# Designing a minibinder against the oxidoreductase YgbJ

The site considered here, on the oxidoreductase YgbJ from Enterobacteriaceae, poses a problem of fit. Its helices, strands and loops are mostly nonpolar, with a few polar and charged groups among them. A binder has to cover the oily surface closely without leaving buried polar groups short of partners.

The target sequence, which may be one domain of the enzyme: MKTGSEFHVGIVGLGSMGMGAALSCVRAGLSTWGADLNSNACATLKEAGACGVSDNAATFAEKLDALLVLVVNAAQVKQVLFW

The starting design, a 94-residue minibinder: SNYIIIVAQKKNKKTGKWETYTFTFPFDDDDDDEKEGEKKVINILRFLQFYYNNLDDVSEEKIEKEIRKVYPDMDEKELEKIKKLFLEMKKQLQ

A model of the two together, with the target as the first chain:
């Protein structure tokens, strides 16, 4: 049985919706990780209190209980899902 | 249309390996509902926490009770939409 304080979530794609979702996860007390190729987006999330950020979710994937991929096209989904 | 794609990882208790499950939900972030999209993500994560806390034993009845506990004033049409979402997530997690 896990407690709520140790639930790790990763957000892939820190565009408008992805960043909003990631910040909401931080505010909800979830251990939040973010991945985006845009280094400014990653820095924004890290400064908001994320556990970690990267340009590739594979860097922190083993720490996660859930991964959210918030993308607008199927090609990016394929890349993330088979890391 | 945009998608909310959620990949959940669940440790298989028999093998010790992490198994990956994928959920795809259509989402329209062009509306004045960006905050609603964020709430949908949080509700999905609440379900995952609920699911893990119940040791993967989550019935349709438990799902409905949890939704009504969190959203006591929700009408039946909206309840049914959220229940369908959680049931689809349950299928992906099994």
């Amino acid at each position: 049985m896990k407690t709520g304080s140790e639930f790790h979530v990763g957000i892939v794609g820190l565009g408008s919706m992805g960043m909003g979702a990631a910040l909401s996860c931080v505010r909800a007390g979830l251990s939040t990780w973010g991945a985006d190729l845009n280094s400014n987006a990653c820095a924004t999330l890290k400064e908001a209190g994320a556990c970690g950020v990267s340009d590739n979710a594979a860097t922190f994937a083993e720490k996660l209980d859930a991964l959210l991929v918030l993308v607008v096209n199927a090609a990016q989904v394929k890349q993330v899902l088979f890391w | 249309s945009n998608y909310i794609i959620i990949v959940a990882q669940k440790k298989n208790k028999k093998t010790g390996k992490w198994e990956t499950y994928t959920f795809t939900f259509p989402f329209d972030d062009d509306d004045d509902d960006e905050k609603e999209g964020e709430k949908k993500v949080i509700n999905i994560l609440r379900f995952l926490q609920f699911y893990y806390n119940n040791l993967d034993d989550v019935s349709e009845e438990k799902i409905e009770k949890e939704i009504r506990k969190v959203y006591p004033d929700m009408d039946e049409k909206e309840l049914e939409k959220i229940k369908k979402l959680f049931l689809e997530m349950k299928k992906q997690l099994q």

All structures here, and all gains or losses in binding, are computed rather than measured. Mutations are always in the binder, and each design is compared with the best design so far. At first that is the starting design, which the modelling cannot place reliably on the target.

## Design 1

The Asp29Tyr + Leu45Glu + Tyr52Arg + Leu55Phe variant is predicted to bind less well than the start. Two mutations put charges into the binder's first helix, and two put aromatic rings into loops. Neither design has a dependable pose, so contacts cannot explain the loss.

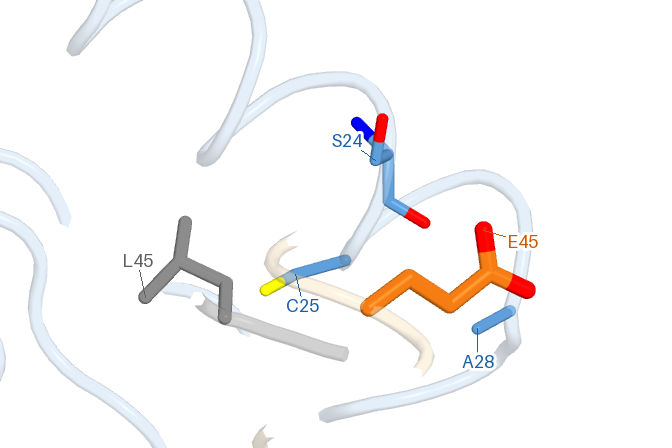
Leu45Glu near target Ser24, Cys25 and Ala28, with the old binder laid onto the new pose, the old side chain gray, the new one orange and target residues blue. Only one of the repeated predictions is pictured each time, with dashes for its possible hydrogen bonds; only those that persist from model to model count as bonds in the text.

## Design 2

After Ala8Val + Glu38Pro + Ile42Met + Leu48Lys, predicted binding deteriorates. Position 8 is in the first strand and the others are in the first helix. Proline lacks the backbone NH that helical hydrogen bonding needs, which may contribute, but the placement remains uncertain.

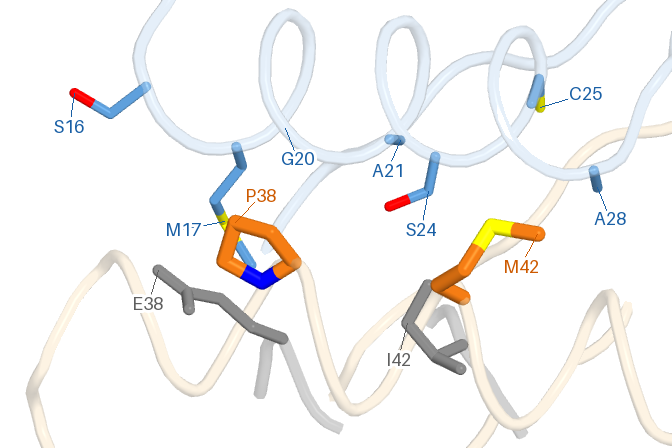
Ile42Met and Glu38Pro near target Met17, Ala21, Ser24 and Cys25, with the old binder laid onto the new pose.

## Design 3

The affinity of Asn2Arg + Ile5Met + Leu45Arg + Leu55Pro is estimated to be lower than that of the start. The first strand loses a beta-branched residue, a type that suits extended backbones, and helical position 45 becomes positively charged. No trustworthy interface emerges to show which matters.

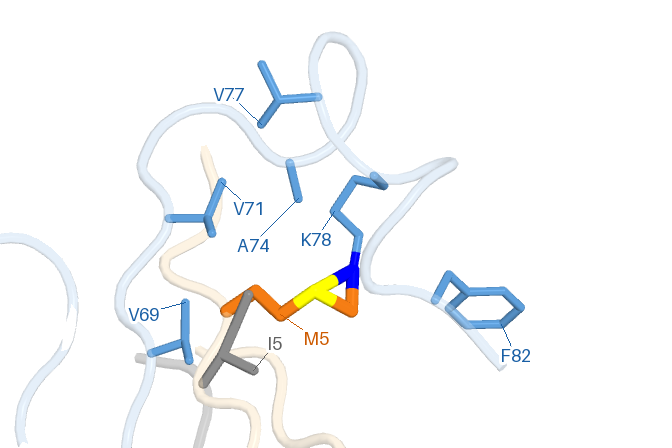
Ile5Met with target Val69, Val71 and Val77.

## Design 4

In the model, Gln9Met + Glu34Arg + Leu45Asn + Leu55Ala reduces binding. The first strand becomes more hydrophobic, while the first helix undergoes a charge reversal and loses a leucine. The pose is still unresolved.

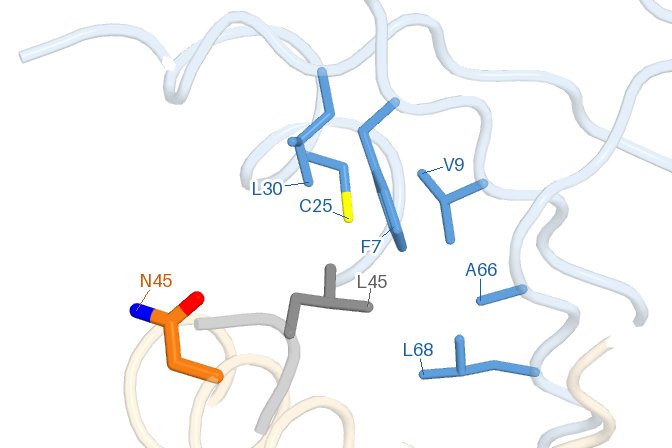
Leu45Asn with target Phe7, Cys25, Leu30 and Leu68.

## Design 5

With Tyr3Phe + Glu38Asp + Val41Gln, computed binding falls below that of the start. These mutations remove a hydroxyl from the first strand, shorten a helical acid and make a nearby helical position polar. There are no reliable contacts to account for the result.

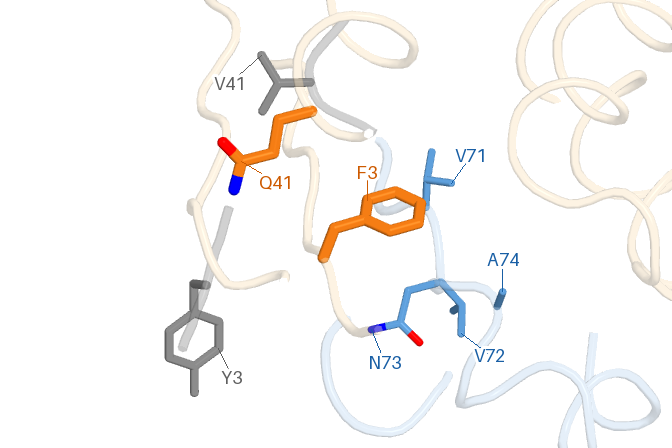
Tyr3Phe and Val41Gln with target Val71, Val72 and Asn73, the old binder laid onto the new pose.

## Design 6

The Ile5Val + Glu34Tyr + Ile42Ser variant has impaired predicted binding. Both isoleucines, one in the strand and one in the helix, give up nonpolar bulk as position 34 gains a ring. Again the binder finds no settled position.

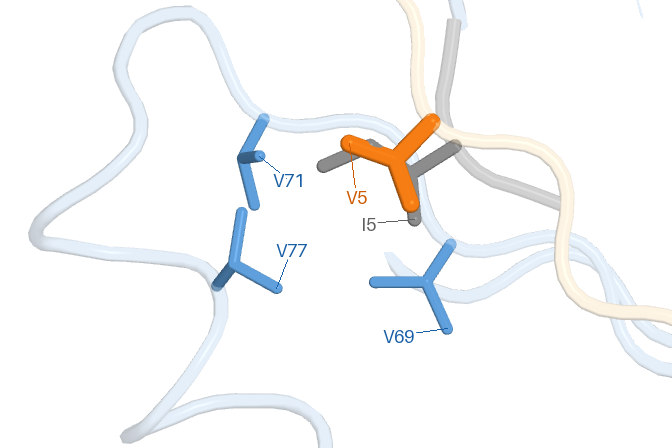
Ile5Val with target Val69, Val71 and Val77.

## Design 7

Modelled binding weakens after Val7Ile + Leu48Lys + Gln49Asn + Asn53Lys. A conservative strand mutation comes with three helix mutations, two of which add positive charge. Without a credible pose, their effects cannot be separated.

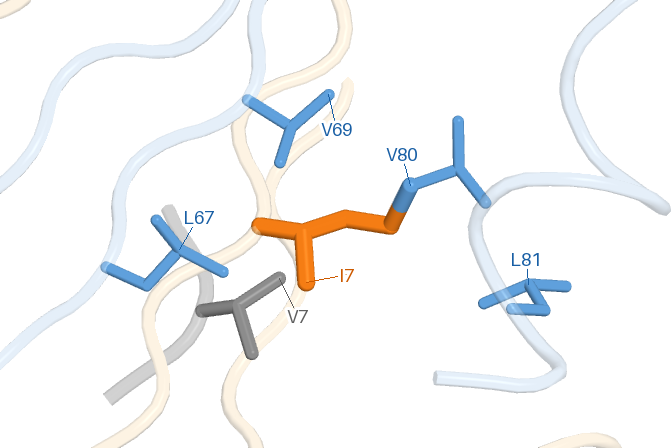
Val7Ile with target Leu67, Val69, Val80 and Leu81.

## Design 8

The affinity of Phe27Ile + Glu34Lys + Glu38Ile + Ile42Val is estimated to be close to that of the start. The first helix loses two acids and a loop loses a ring. A tie between two unplaced binders says little about these positions.

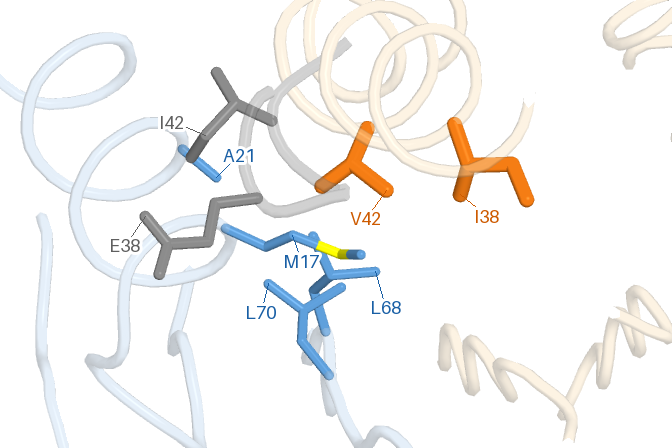
Ile42Val and Glu38Ile near target Met17, Ala21, Leu68 and Leu70, with the old binder laid onto the new pose.

## Design 9

Tyr3Val + Glu38Tyr + Ile42Ala + Leu48Tyr is expected to reduce binding. A ring leaves the first strand, two enter the first helix, and position 42 shrinks to a methyl. The interface stays undefined, and the starting design remains the reference.

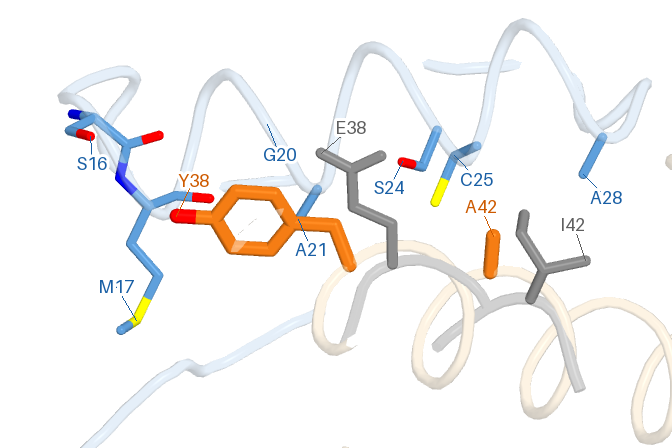
Glu38Tyr and Ile42Ala with target Met17, Gly20, Ala21 and Ser24.

## Design 10

With Ile4Val + Glu34Arg + Tyr52Gln, predicted binding improves greatly, and a well-defined complex appears. Binder Val4, in the first strand, rests against target Met17, a natural pairing of nonpolar side chains. In the first helix, Arg34 lies against target Ser16, and Gln52 only grazes target Phe7.

The binder's first strand also pairs with a target strand, its residues 7 and 9 forming backbone hydrogen bonds to Val69 and Leu67. No mutation can take the credit alone; Glu34Arg was also in design 4, which lost ground. All three are carried forward in the new best design so far.

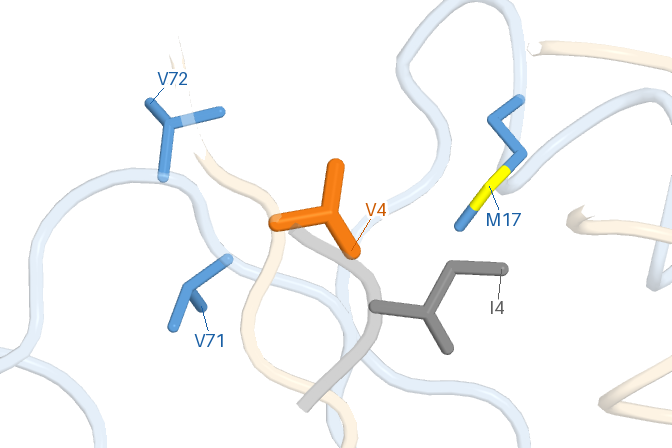
Ile4Val near target Met17, Val71 and Val72, with the old binder laid onto the new pose.

## Design 11

The Gln9Ala + Arg46Tyr + Gln49Leu variant is predicted to bind less well than design 10. Binder Ala9 keeps the backbone bond to target Leu67, but cannot reproduce the glutamine's packing against Leu81 or its hydrogen bond to the Phe82 backbone. In the helix, Leu49 still touches target Phe7 but loses the bond to the Gly4 backbone. Position 46 stays out of steady contact.

Other contacts come and go, including a new backbone bond between binder Tyr3 and target Asn73. The lost amide hydrogen bonds may outweigh such gains.

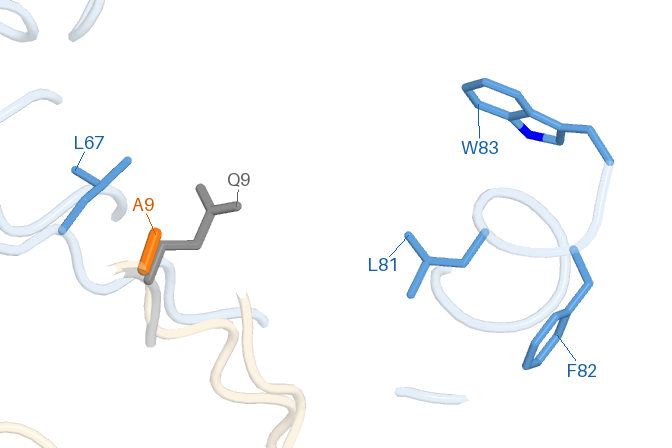
Gln9Ala with target Leu67, Leu81 and Phe82.

## Design 12

After Val7Ile + Lys40Phe + Arg46Tyr + Val58Ile, predicted binding improves by a large margin. Only position 7 has steady target contacts. The binder's valine touched target Val77 and Leu81; isoleucine keeps Leu81 and the backbone bond to Val69. Phe40 and Tyr46 are in the first helix, and Ile58 is in a loop.

The pose shifts. Binder Lys10 now meets target Ala66, and the Glu38 backbone hydrogen-bonds to target Ser24, while binder Ile6, Gln9 and Phe25 lose contact with Leu68, Leu81 and Met17, respectively. These exchanges do not readily explain so large a gain, which may arise indirectly through the binder's fold. All four mutations are carried forward, and this becomes the best design so far.

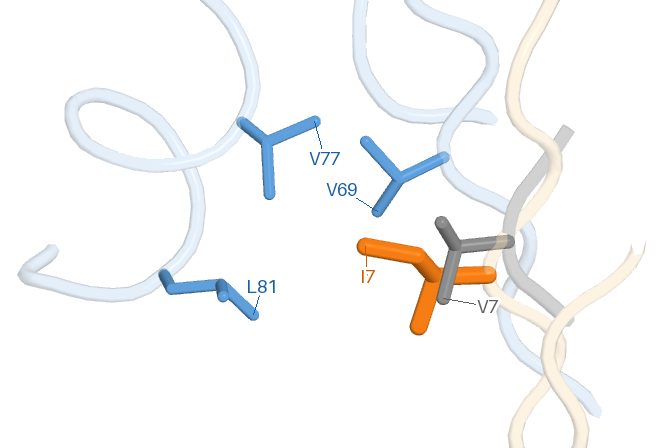
Val7Ile with target Val69, Val77 and Leu81.

## Design 13

The affinity of Ile5Phe + Gly37Val + Val41Phe + Leu45Gly is estimated to be far lower than that of design 12, and the defined pose is lost. Previously, binder Ile5 paired with the target's Val71 backbone and leaned on Val77. In the helix, Gly37 skimmed target Ala21 and Ser24, Val41 fitted against Ala21 and Leu68, and Leu45 also met Leu68. Three larger side chains plausibly crowd this fit, while glycine removes the leucine's nonpolar cover.

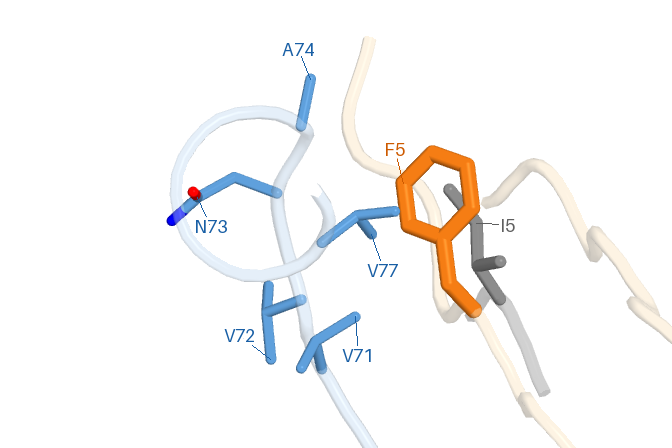
Ile5Phe with target Val71, Val72 and Val77.

## Design 14

In the model, Ile5Thr + Gln9Ala + Gly37Ile reduces binding. Binder Thr5 and Ala9 keep their backbone bonds to the target strand, and Thr5 still touches target Val77. Ile37 reaches target Met17, where glycine had brushed Ala21 and Ser24.

The binder shifts, and its Arg34 and Leu45 gain contact with target Met17 and Leu30. Meanwhile, its Val4 leaves Met17 and its Lys10 leaves Phe7 and Ala66. Extra bulk at position 37 may improve helix packing at the strand's expense.

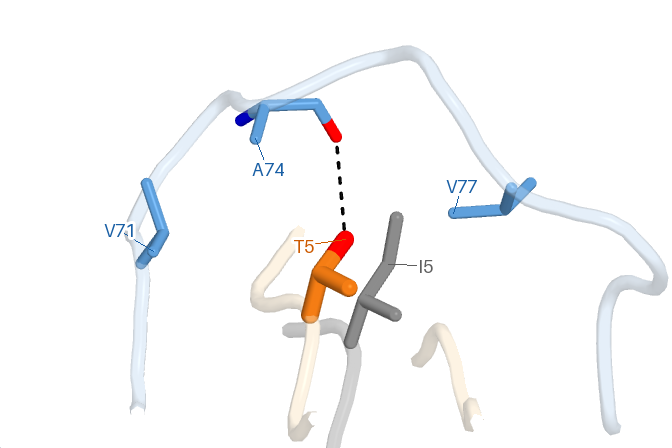
Ile5Thr with target Val71, Ala74 and Val77.

## Design 15

With Ile5Thr + Glu38Gln + Gln49Leu, computed binding falls far below that of the best design so far. Binder Thr5 keeps its backbone bond but loses target Val77. Glu38 had formed a salt bridge with target Arg27 and a backbone hydrogen bond to Ser24; neutral Gln38 merely lies against Ser24.

Leu49 reaches target Phe7, whereas Gln49 had no steady partner in design 12. The pose also moves: among other changes, binder Val41 leaves target Leu68 and Ile42 leaves Cys25. The missing charge pair is a plausible contributor.

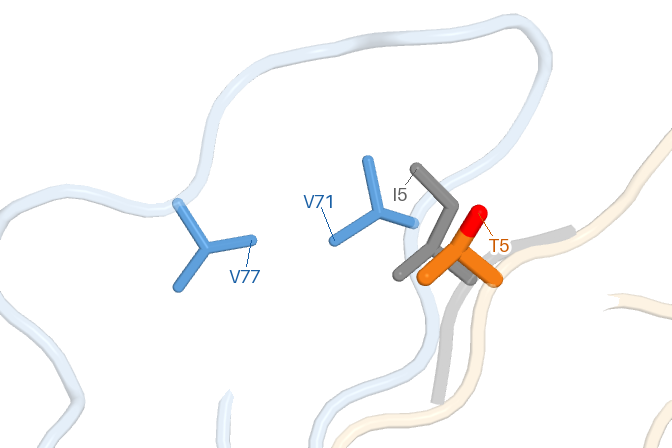
Ile5Thr with target Val71 and Val77.

## Design 16

The Ile5Thr + Gln49Leu + Lys90Ala variant has impaired predicted binding. Binder positions 49 and 90, in the first and third helices, have no steady target contact before or after. Thr5 again keeps the Val71 backbone bond and loses Val77, suggesting that threonine's smaller, polar side chain suits this patch less well than isoleucine.

Design 15 shares two of these mutations and falls further. That points toward Glu38Gln as an added cost, although Lys90Ala also differs between them.

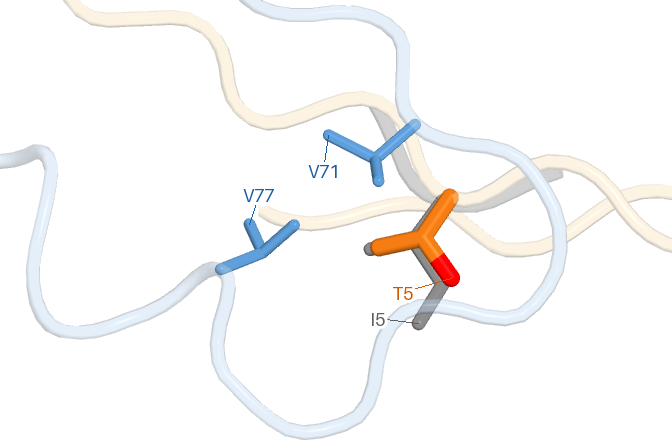
Ile5Thr with target Val71 and Val77.

## Design 17

Modelled binding deteriorates sharply after Ala8Pro + Trp18Arg + Arg34Lys + Leu45Glu, and the binder can no longer be placed reliably. Its Ala8 and Leu45 had both packed against target Leu68. Trp18, in its second strand, had covered target Leu64, Asp65 and Ala66, while Arg34 only brushed Ser16 and Gly20.

Several causes are plausible. Proline disrupts strand hydrogen bonding, arginine lacks tryptophan's broad nonpolar face, and glutamate brings a charge up against a leucine.

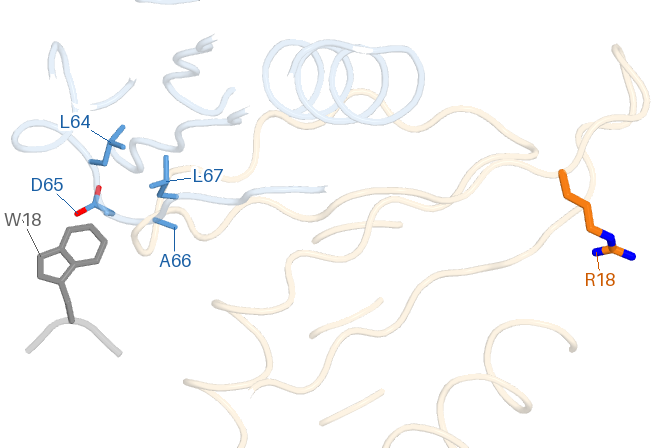
Trp18Arg near target Leu64, Asp65 and Ala66, with the variant laid onto the earlier design's pose.

## Design 18

The affinity of Ile5Thr + Ile7Val + Lys11Arg + Tyr46Phe is estimated to be lower than that of design 12. All three strand positions keep their backbone bonds. Binder Thr5 loses target Val77, and Val7 takes up that contact in place of Leu81. Arg11 adds a hydrogen bond to the target's Leu64 backbone, and Phe46 touches target Met1, where tyrosine had no steady partner.

Binder Asn2 and Tyr3 also gain hydrogen bonds to target Asn73, and Gln9 regains Leu81, but Glu38 loses its bond to Ser24. The new contacts do not rescue the design, possibly because the smaller residues at 5 and 7 pack less well.

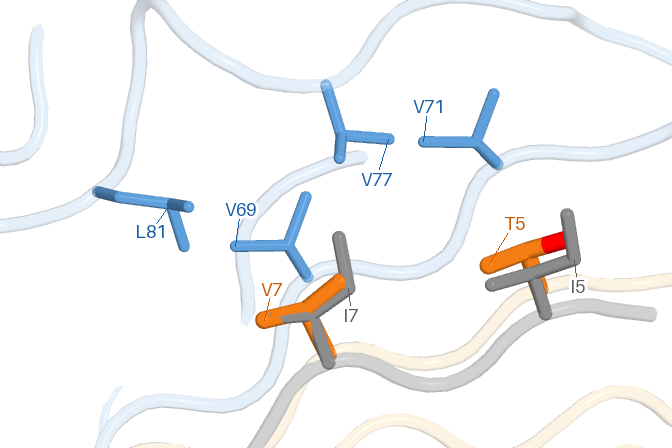
Ile7Val and Ile5Thr with target Val69, Val71, Val77 and Leu81.

## The final design

The overall best is design 12, which carries Ile4Val + Val7Ile + Glu34Arg + Lys40Phe + Arg46Tyr + Tyr52Gln + Val58Ile. It has a well-defined modelled interface and is predicted to bind far better than the start.

Its sequence: SNYVIIIAQKKNKKTGKWETYTFTFPFDDDDDDRKEGEKFVINILYFLQFYQNNLDDISEEKIEKEIRKVYPDMDEKELEKIKKLFLEMKKQLQ

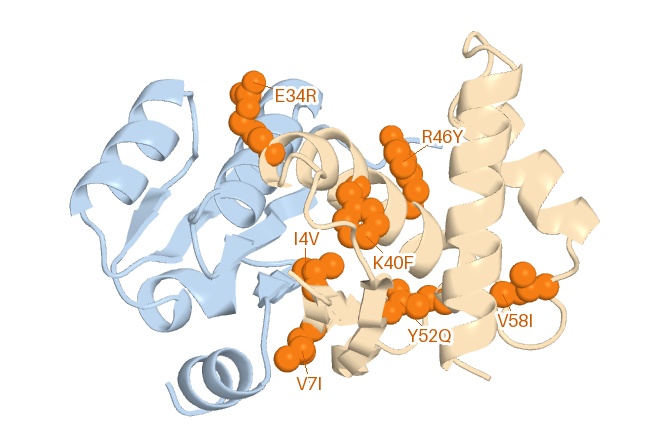
The final complex, with the target pale blue, the binder pale orange and side chains that differ from the start as orange spheres.

## What this target wants from a binder

The predictions favor a strand that extends the target's sheet, with binder residues 5, 7, 9 and 11 forming backbone bonds to target Val71, Val69, Leu67 and Asp65. Those bonds survive in several weaker designs, so side chains matter too. The favored strand is largely aliphatic: Val4 on target Met17, Ile5 on Val77, Ile7 on Leu81 and a small Ala8 on Leu68. Binder Lys10 lies against target Phe7 and Ala66, and aromatic Trp18 covers the neighboring loop.

Beside the strand, the predictions favor a helix with moderate-sized nonpolar residues: binder Val41 on target Ala21 and Leu68, Ile42 on Ser24 and Cys25, and Leu45 on Leu68. An acid at position 38 complements target Arg27.

They disfavor threonine at binder position 5, proline in the pairing strand, alanine in place of Gln9, added bulk at 37 or 41, and charged, polar or missing side chains at 45. Every design changes several residues together, so each preference is an inference from combinations and awaits an experimental test.